Designing a minibinder against Terrelysin

The target is Terrelysin, from Aspergillaceae, with the sequence: MDSATMDKYNSQWVQFHIRDHLDKGEISVRHTVIEGPPNSGDFHDPDSNRTMTEDDVDELRIPSYGVGEICARGRRGSEGRLDLFHGEDKICELHWDNRQGNWVNLVEVLDENNKYRVEHGGWSPEAGPLGHVYVDVMAHQSEQQKK

The starting minibinder has the sequence: EEFRLRNRYRQNFFRYLFARARRRGLSEEEAFSFAEREQYAVRERIRRSGISIEEFYERFGEDPEAFFELYRRLR

In silico complex, binder last:
């Protein structure tokens, strides 16, 4: 049994796919936190499956028309938050709760900035892993029409 | 530091695929879907082969065209 198969059977997980639709600059990740006591979950690299720290996640940069991947897991799930920035503009806060003890999985986009439009795909709202969550970041329509 | 460099290489390849799709007339949404599908396919092939993903990114991180040509041979 490989490690990836064990993780699926024994842990709650989420993989965010942050799609950068902005035509300049890059999206950066800041203030990443896993909530709760020390064994409440962690991040991992999607290619190597090695554990990543919150500071490692904060090094992520997503250029125009790139995709950032942020993977979190834990035997009892995870809850966390992070901020998305474009230059010095805060786009939003992204919050998730996939803890095993909760009855409802949650993904929220908070602190939205009206210069941007953030859309996210569905997730499984009940027990089980959150799975793959697609987050699209676009310029707000009124900004796109501005001349 | 290690993840920042790996992320830059990963993004170089992704954006190459995205741009290639756009030049072929695919919409933005289709280009994202294409690039994501190809990136996952490469990841899976590397995992099955036992070859180091680190070696792939170190060798081709600044030359996504060379990486794409190798990838085509794997398909």
């Amino acid at each position: 049994m490989d490690s990836a198969t064990m993780d699926k059977y024994n842990s709650q997980w989420v993989q965010f796919h942050i799609r950068d639709h902005l035509d300049k600059g890059e999206i950066s990740v800041r203030h990443t936190v896993i909530e709760g006591p020390p064994n409440s979950g962690d991040f991992h690299d999607p290619d190597s499956n090695r554990t990543m720290t919150e500071d490692d996640v904060d090094e992520l940069r997503i250029p125009s028309y790139g995709v950032g991947e942020i993977c979190a897991r834990g035997r009892r799930g995870s809850e966390g938050r992070l901020d998305l920035f474009h230059g010095e503009d805060k786009i939003c806060e992204l919050h998730w709760d996939n803890r095993q003890g909760n009855w409802v999985n949650l993904v929220e986009v908070l602190d939205e900035n009206n210069k941007y439009r953030v859309e996210h795909g569905g997730w499984s709202p009940e027990a089980g892993p959150l799975g793959h969550v697609y987050v699209d970041v676009m310029a707000h329509q009124s900004e796109q029409q501005k001349k | 530091e290690e993840f920042r460099l790996r992320n830059r290489y990963r993004q170089n390849f992704f954006r190459y695929l995205f741009a290639r799709a756009r030049r072929r007339g695919l919409s933005e949404e289709e280009a994202f879907s294409f690039a994501e599908r190809e990136q996952y396919a490469v990841r899976e092939r590397i995992r099955r082969s036992g070859i180091s993903i680190e070696e792939f990114y170190e060798r081709f991180g600044e030359d996504p065209e060379a990486f794409f040509e190798l990838y085509r041979r794997l398909r």

Nothing here was measured: every structure and every effect on binding is a computed prediction.

Consider R4H+Q11T. Relative to the starting binder, which serves as the working design, predicted affinity is lowered. H4 removes a positive charge from beside target R61, which ought to help. T11, however, keeps only the contact with target P63 and loses the hydrogen bond that Q11 makes to the backbone of target V67, probably because threonine is too short. Binder N7 also loses its bond to the target R61 backbone. The pair is discarded.

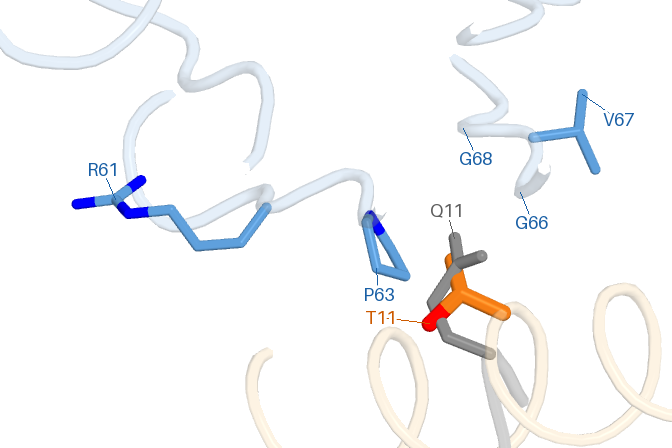
Q11T is shown near target R61, P63 and V67, with the old side chain gray, the new one orange and target residues blue. Here and below, any dashes link polar atoms that lie close in one sampled model; the text goes by what most predictions agree on, which may be fewer bonds.

Introduced into the working design, R4K+F32R is a large setback for predicted binding. The binder can no longer be placed reliably, so its new contacts are unknown. K4 preserves the charge, whereas R32 replaces a ring lying against target R19, H21 and Y65. Lost packing and repulsion from target R19 are plausible causes.

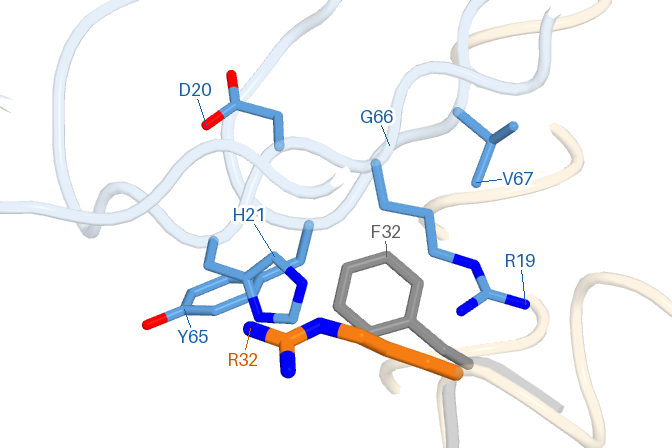
F32R is laid onto the earlier design's pose, beside target R19, H21 and Y65.

The next trial evaluates N7L+E36D, and the result is modelled as a looser binder than the working design. D36 retains the salt bridge to target R19. Binder N7 rests against target L60 and hydrogen-bonds to the target R61 backbone, while L7 only grazes L60 and has no polar side-chain group to make that bond. This suggests that position 7 bears at least part of the cost.

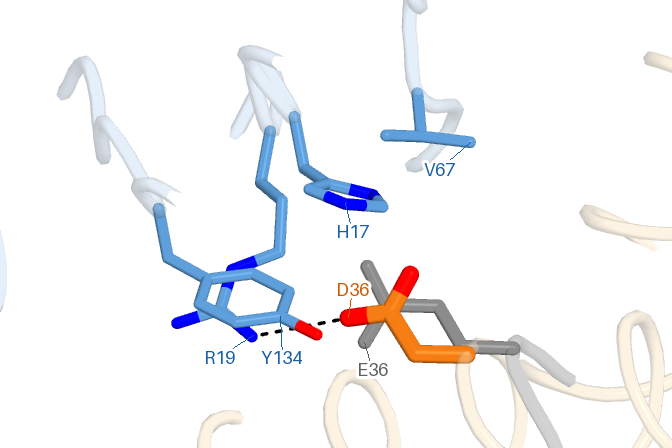
E36D is shown with target H17, R19, V67 and Y134.

With F18K+I53R, predicted affinity falls sharply, and no dependable binding arrangement emerges. In the working design, F18 lies against target Y65 and I53 against target D47. Arginine might seem a natural partner for that aspartate, but both changes put a flexible, charged side chain where a hydrophobic one packs, and either could be responsible.

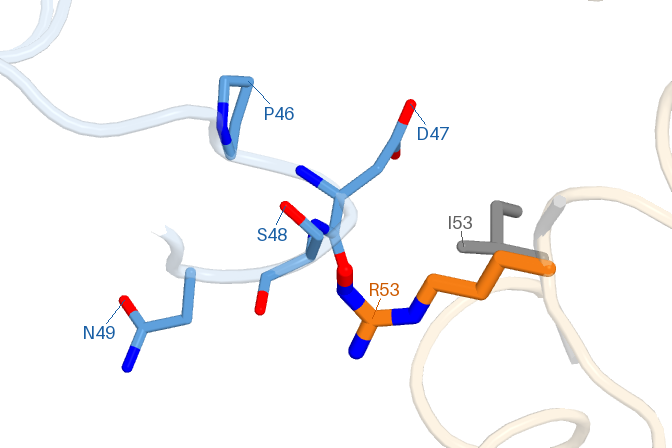
I53R is shown beside target P46, D47, S48 and N49.

F32W+Q39Y is a severe setback for modelled binding. W32 keeps the partners of F32, adds target D20 and hydrogen-bonds to target H21. Y39 bonds to target E69, which Q39 hardly reaches. Although binder E28 loses contact with target Y65, the contacts do not explain so large a decline. A busier interface need not be a better one.

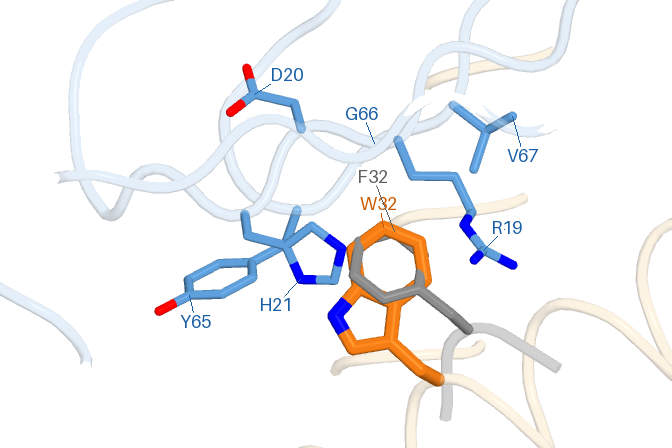
F32W is shown among target R19, D20, H21 and Y65.

When F3I+F18Y is evaluated, the binder is predicted to hold far more loosely. In the binder's first helix, F3 covers target M52 and D56, but I3 reaches only D56, giving up a favorable pairing of ring and methionine. Y18 still meets target Y65. Binder R4 gains a salt bridge to target E59, while binder N7 loses its backbone bond and binder E28 leaves target Y65. The effects of the two changes cannot be separated.

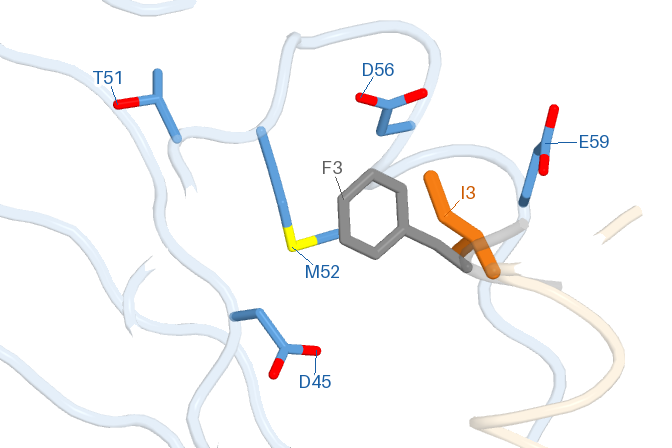
F3I is shown near target M52, D56 and E59.

Consider F18Y+F32Y, which adds a hydroxyl to each of two rings. Expected affinity is greatly lowered. Y18 stays against target Y65, but Y32 leaves that residue and bonds to the backbone of target D20. Binder E36 trades its salt bridge with target R19 for a hydrogen bond to target Y134. The surface around target Y65 may prefer plain, nonpolar rings.

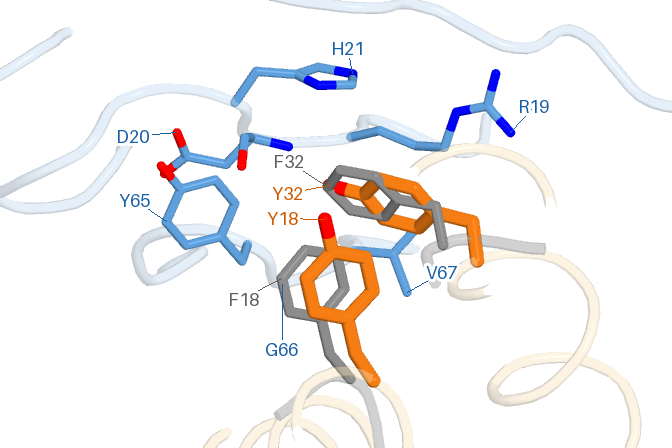
F32Y and F18Y are shown with target R19, D20, H21 and Y65.

Introducing F32L+E36Q is a major setback for predicted binding. L32 touches target H21 and Y65 but no longer R19. Q36 hydrogen-bonds to target H17 and R19, yet being neutral it cannot keep the salt bridge. Target R19 thus loses both an aromatic neighbor and a countercharge, which may account for the decline. The starting sequence remains the working design.

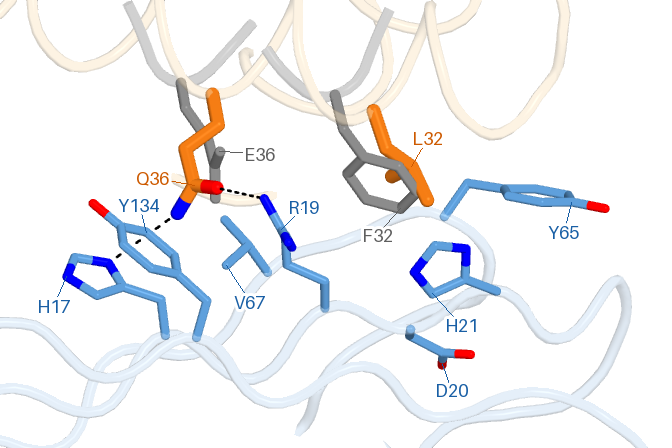
F32L and E36Q are shown with target H17, R19, H21, Y65 and Y134.

The trial of F14L+I53F yields a binder predicted to be tighter than the working design. L14 touches only target V67, where F14 also reaches Y65 and G66. In the third helix, F53 lies against target D47 as I53 does, but with a broader face. New hydrogen bonds join binder E36 to target H17 and binder R47 to the target D47 backbone, so the helices may settle better as a whole. Both changes are carried forward.

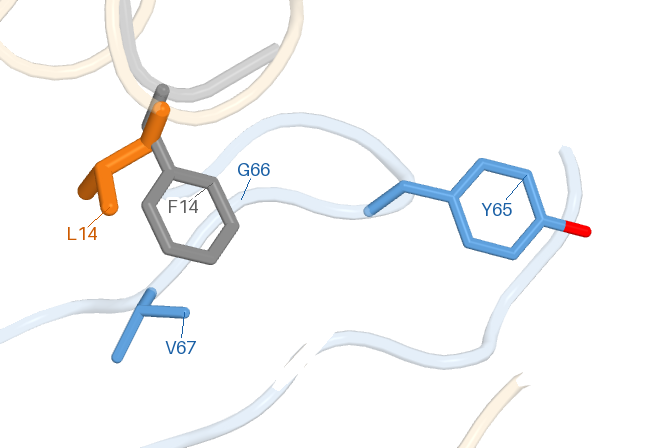
F14L is shown beside target Y65, G66 and V67.

Now take A21G+R23E. Relative to the new working design, computed affinity is raised. Both positions lie late in the first helix, and neither has a lasting contact with the target before or after. Elsewhere, binder S33 gains a hydrogen bond to target R19, while binder E36 loses its bond to target H17 and binder Y57 its packing against target D47. These contacts do not explain the gain, which may be indirect. Both changes join the working design.

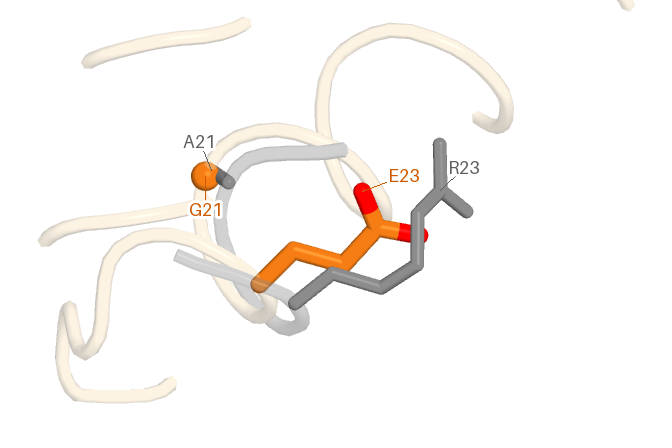
A21G and R23E are shown, with no target residue close enough to be drawn.

Added to this binder, E29Q+I51L is a setback for predicted binding. E29 only brushes target R19, whereas Q29 hydrogen-bonds to target R19 and D136. Binder position 51, in a loop, makes no steady target contact with either side chain. The loss has no evident cause at the interface, though leucine might alter the shape of the loop.

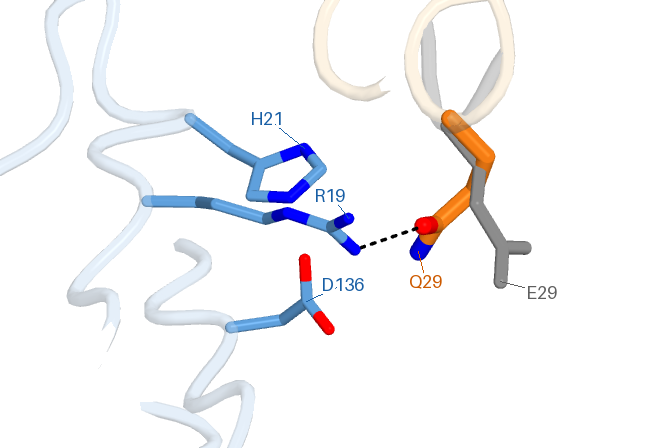
E29Q is shown with target R19, H21 and D136.

E29Q+A31S is evaluated next, and the binder is expected to be about as tight as the working design. Q29 makes the same bonds to target R19 and D136, and neither A31 nor S31 engages the target. The comparison points to I51L as the liability in the preceding trial, unless A31S offsets a cost of E29Q. The pair is not adopted.

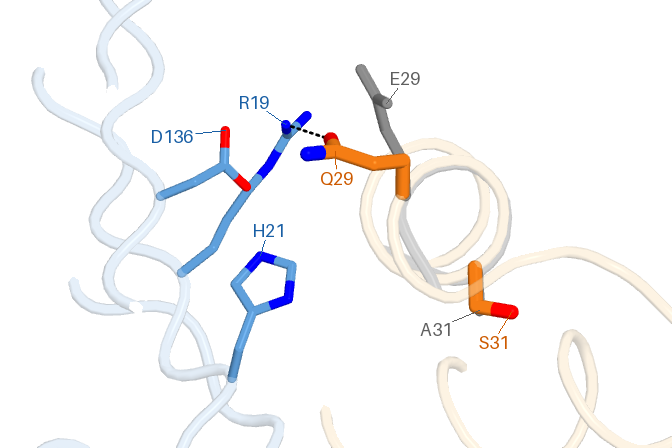
E29Q and A31S are shown with target R19, H21 and D136.

Consider F3A+I46V. Predicted affinity is lowered. Alanine is too small to reach target M52 and D56, so the packing supplied by F3 disappears. Binder position 46 has no persistent target contact in either form. The missing ring is the more visible cause, although valine could also loosen packing within the binder.

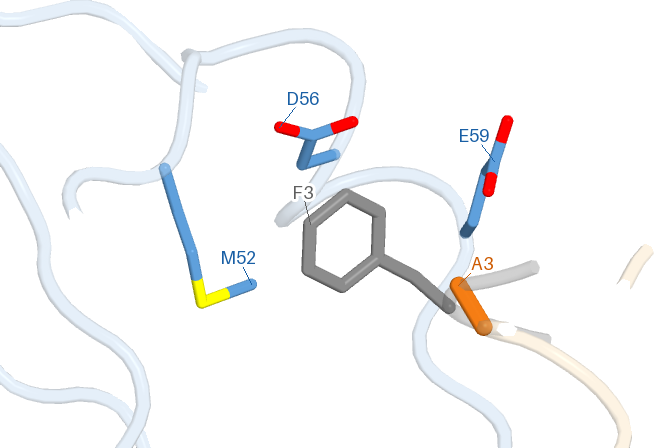
F3A is shown opposite target M52, D56 and E59.

R24A+S33D is a neutral change for modelled binding and is not kept. Binder position 24 does not engage the target. D33 turns the serine's hydrogen bond with target R19 into a salt bridge, but binder E36 shifts from target Y134 to H17 and comes close to the negative charge of target E69. The gains and losses may simply cancel.

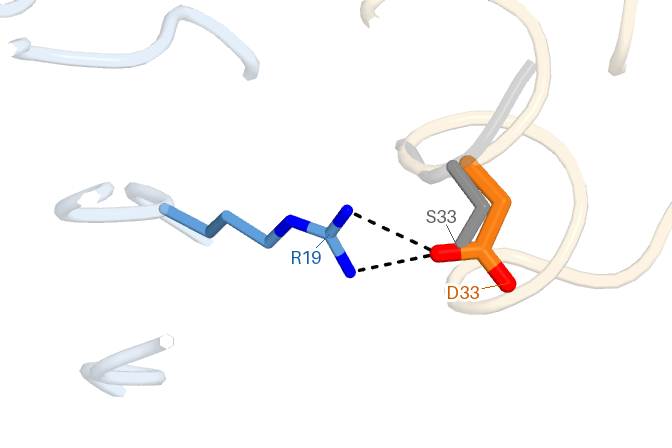
S33D is shown with target R19.

The trial of R10Y+Q11E gives a far looser binder in the prediction, with no trustworthy placement on the target. In the working design, R10 forms salt bridges with target D45 and D47 and leans on P46, while Q11 meets target P63 and bonds to the V67 backbone. Tyrosine cannot supply the positive charge, and glutamate lacks the amide's hydrogen-bond donor. Either loss could matter beside this acidic patch.

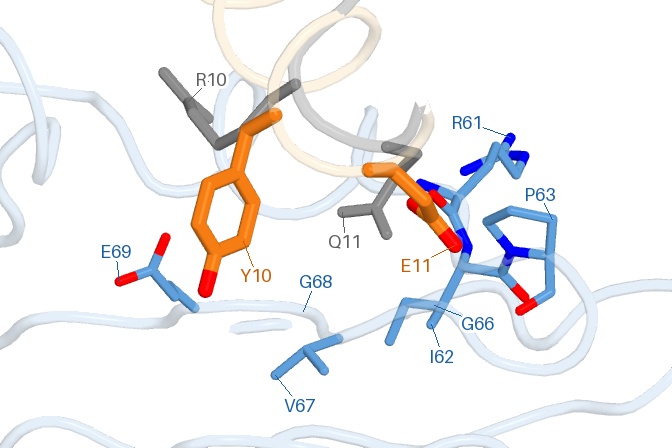
Q11E and R10Y are laid onto the earlier design's pose, near target R61, P63, V67 and E69.

With F3A+Y9F, computed affinity is much lowered. A3 makes only glancing contact with target M52, and binder position 9 stays out of the interface. Binder R6 loses its salt bridge to target D45 and binder S33 its bond to target R19, and new bonds from binder E36 and Y40 apparently do not compensate. That both F3A variants do worse strengthens the case for the ring, though neither isolates it.

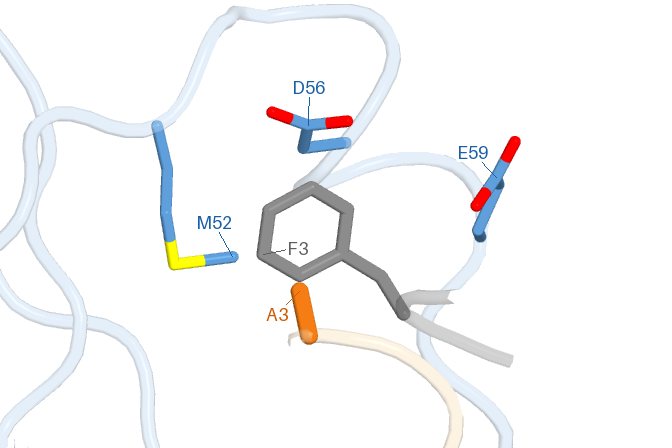
F3A is shown with target M52, D56 and E59.

Introduced together, F3D+F32I is a large setback for predicted binding and leaves the binder's position uncertain. D3 would set a negative charge near target D56 and E59. I32 removes the flat ring that spans target R19, H21, Y65 and V67 in the working design. Two separate packing sites are probably weakened at once.

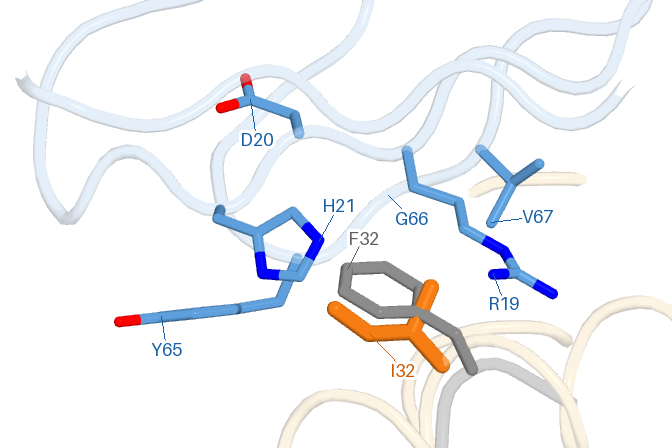
F32I is laid onto the earlier design's pose, beside target R19, H21, Y65 and V67.

When S33D+E54L is evaluated, the binder is predicted to be about as tight as the working design, which is retained. D33 again forms a salt bridge with target R19, and binder E36 again approaches target E69. L54 gives up the salt bridge between binder E54 and target R50. Since both S33D variants fare about the same, that bridge appears to contribute little.

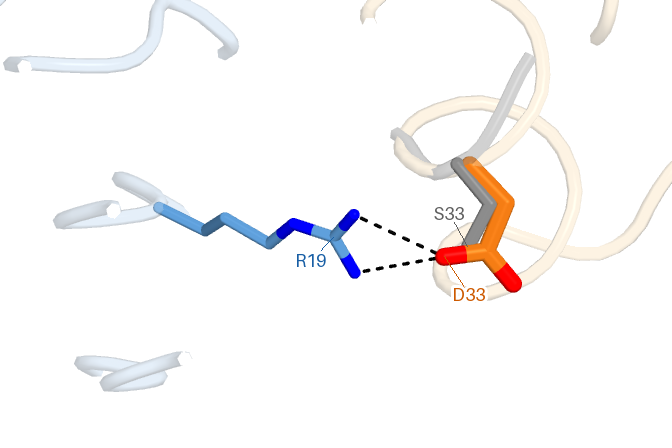
S33D is shown beside target R19.

The best design overall carries F14L+A21G+R23E+I53F and is predicted to bind more tightly than the starting binder. Its sequence is: EEFRLRNRYRQNFLRYLFARGRERGLSEEEAFSFAEREQYAVRERIRRSGISFEEFYERFGEDPEAFFELYRRLR

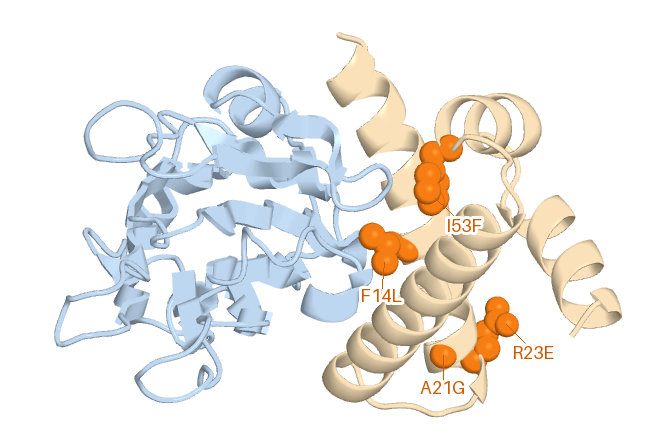
The whole final complex is shown with the target pale blue, the binder pale orange and the side chains that differ from the start as orange spheres.

The predictions favor a binder that keeps phenylalanine at position 3 against target M52 and D56, at 18 against target Y65, and at 32 across target R19, H21, Y65 and V67. Every variant replacing one of these does worse, even with another aromatic residue, although changes come in pairs and each position's role is an inference. The predictions also favor leucine at 14 together with phenylalanine at 53, and, away from the interface, glycine at 21 together with glutamate at 23.

Among polar residues, they favor the amides of binder N7 and Q11, which reach the target backbone at R61 and V67. The best design also meets the acidic target residues D45, D47 and E69 with binder R6, R10 and R43, and meets target R19 with binder E36 and a small polar residue at 33, where aspartate appears to serve about as well as serine. What to avoid, by these predictions, is charging, shrinking or enlarging the rings at 3, 18 and 32, giving up the bonds to the target backbone, and counting on an extra hydrogen bond or salt bridge to improve binding by itself.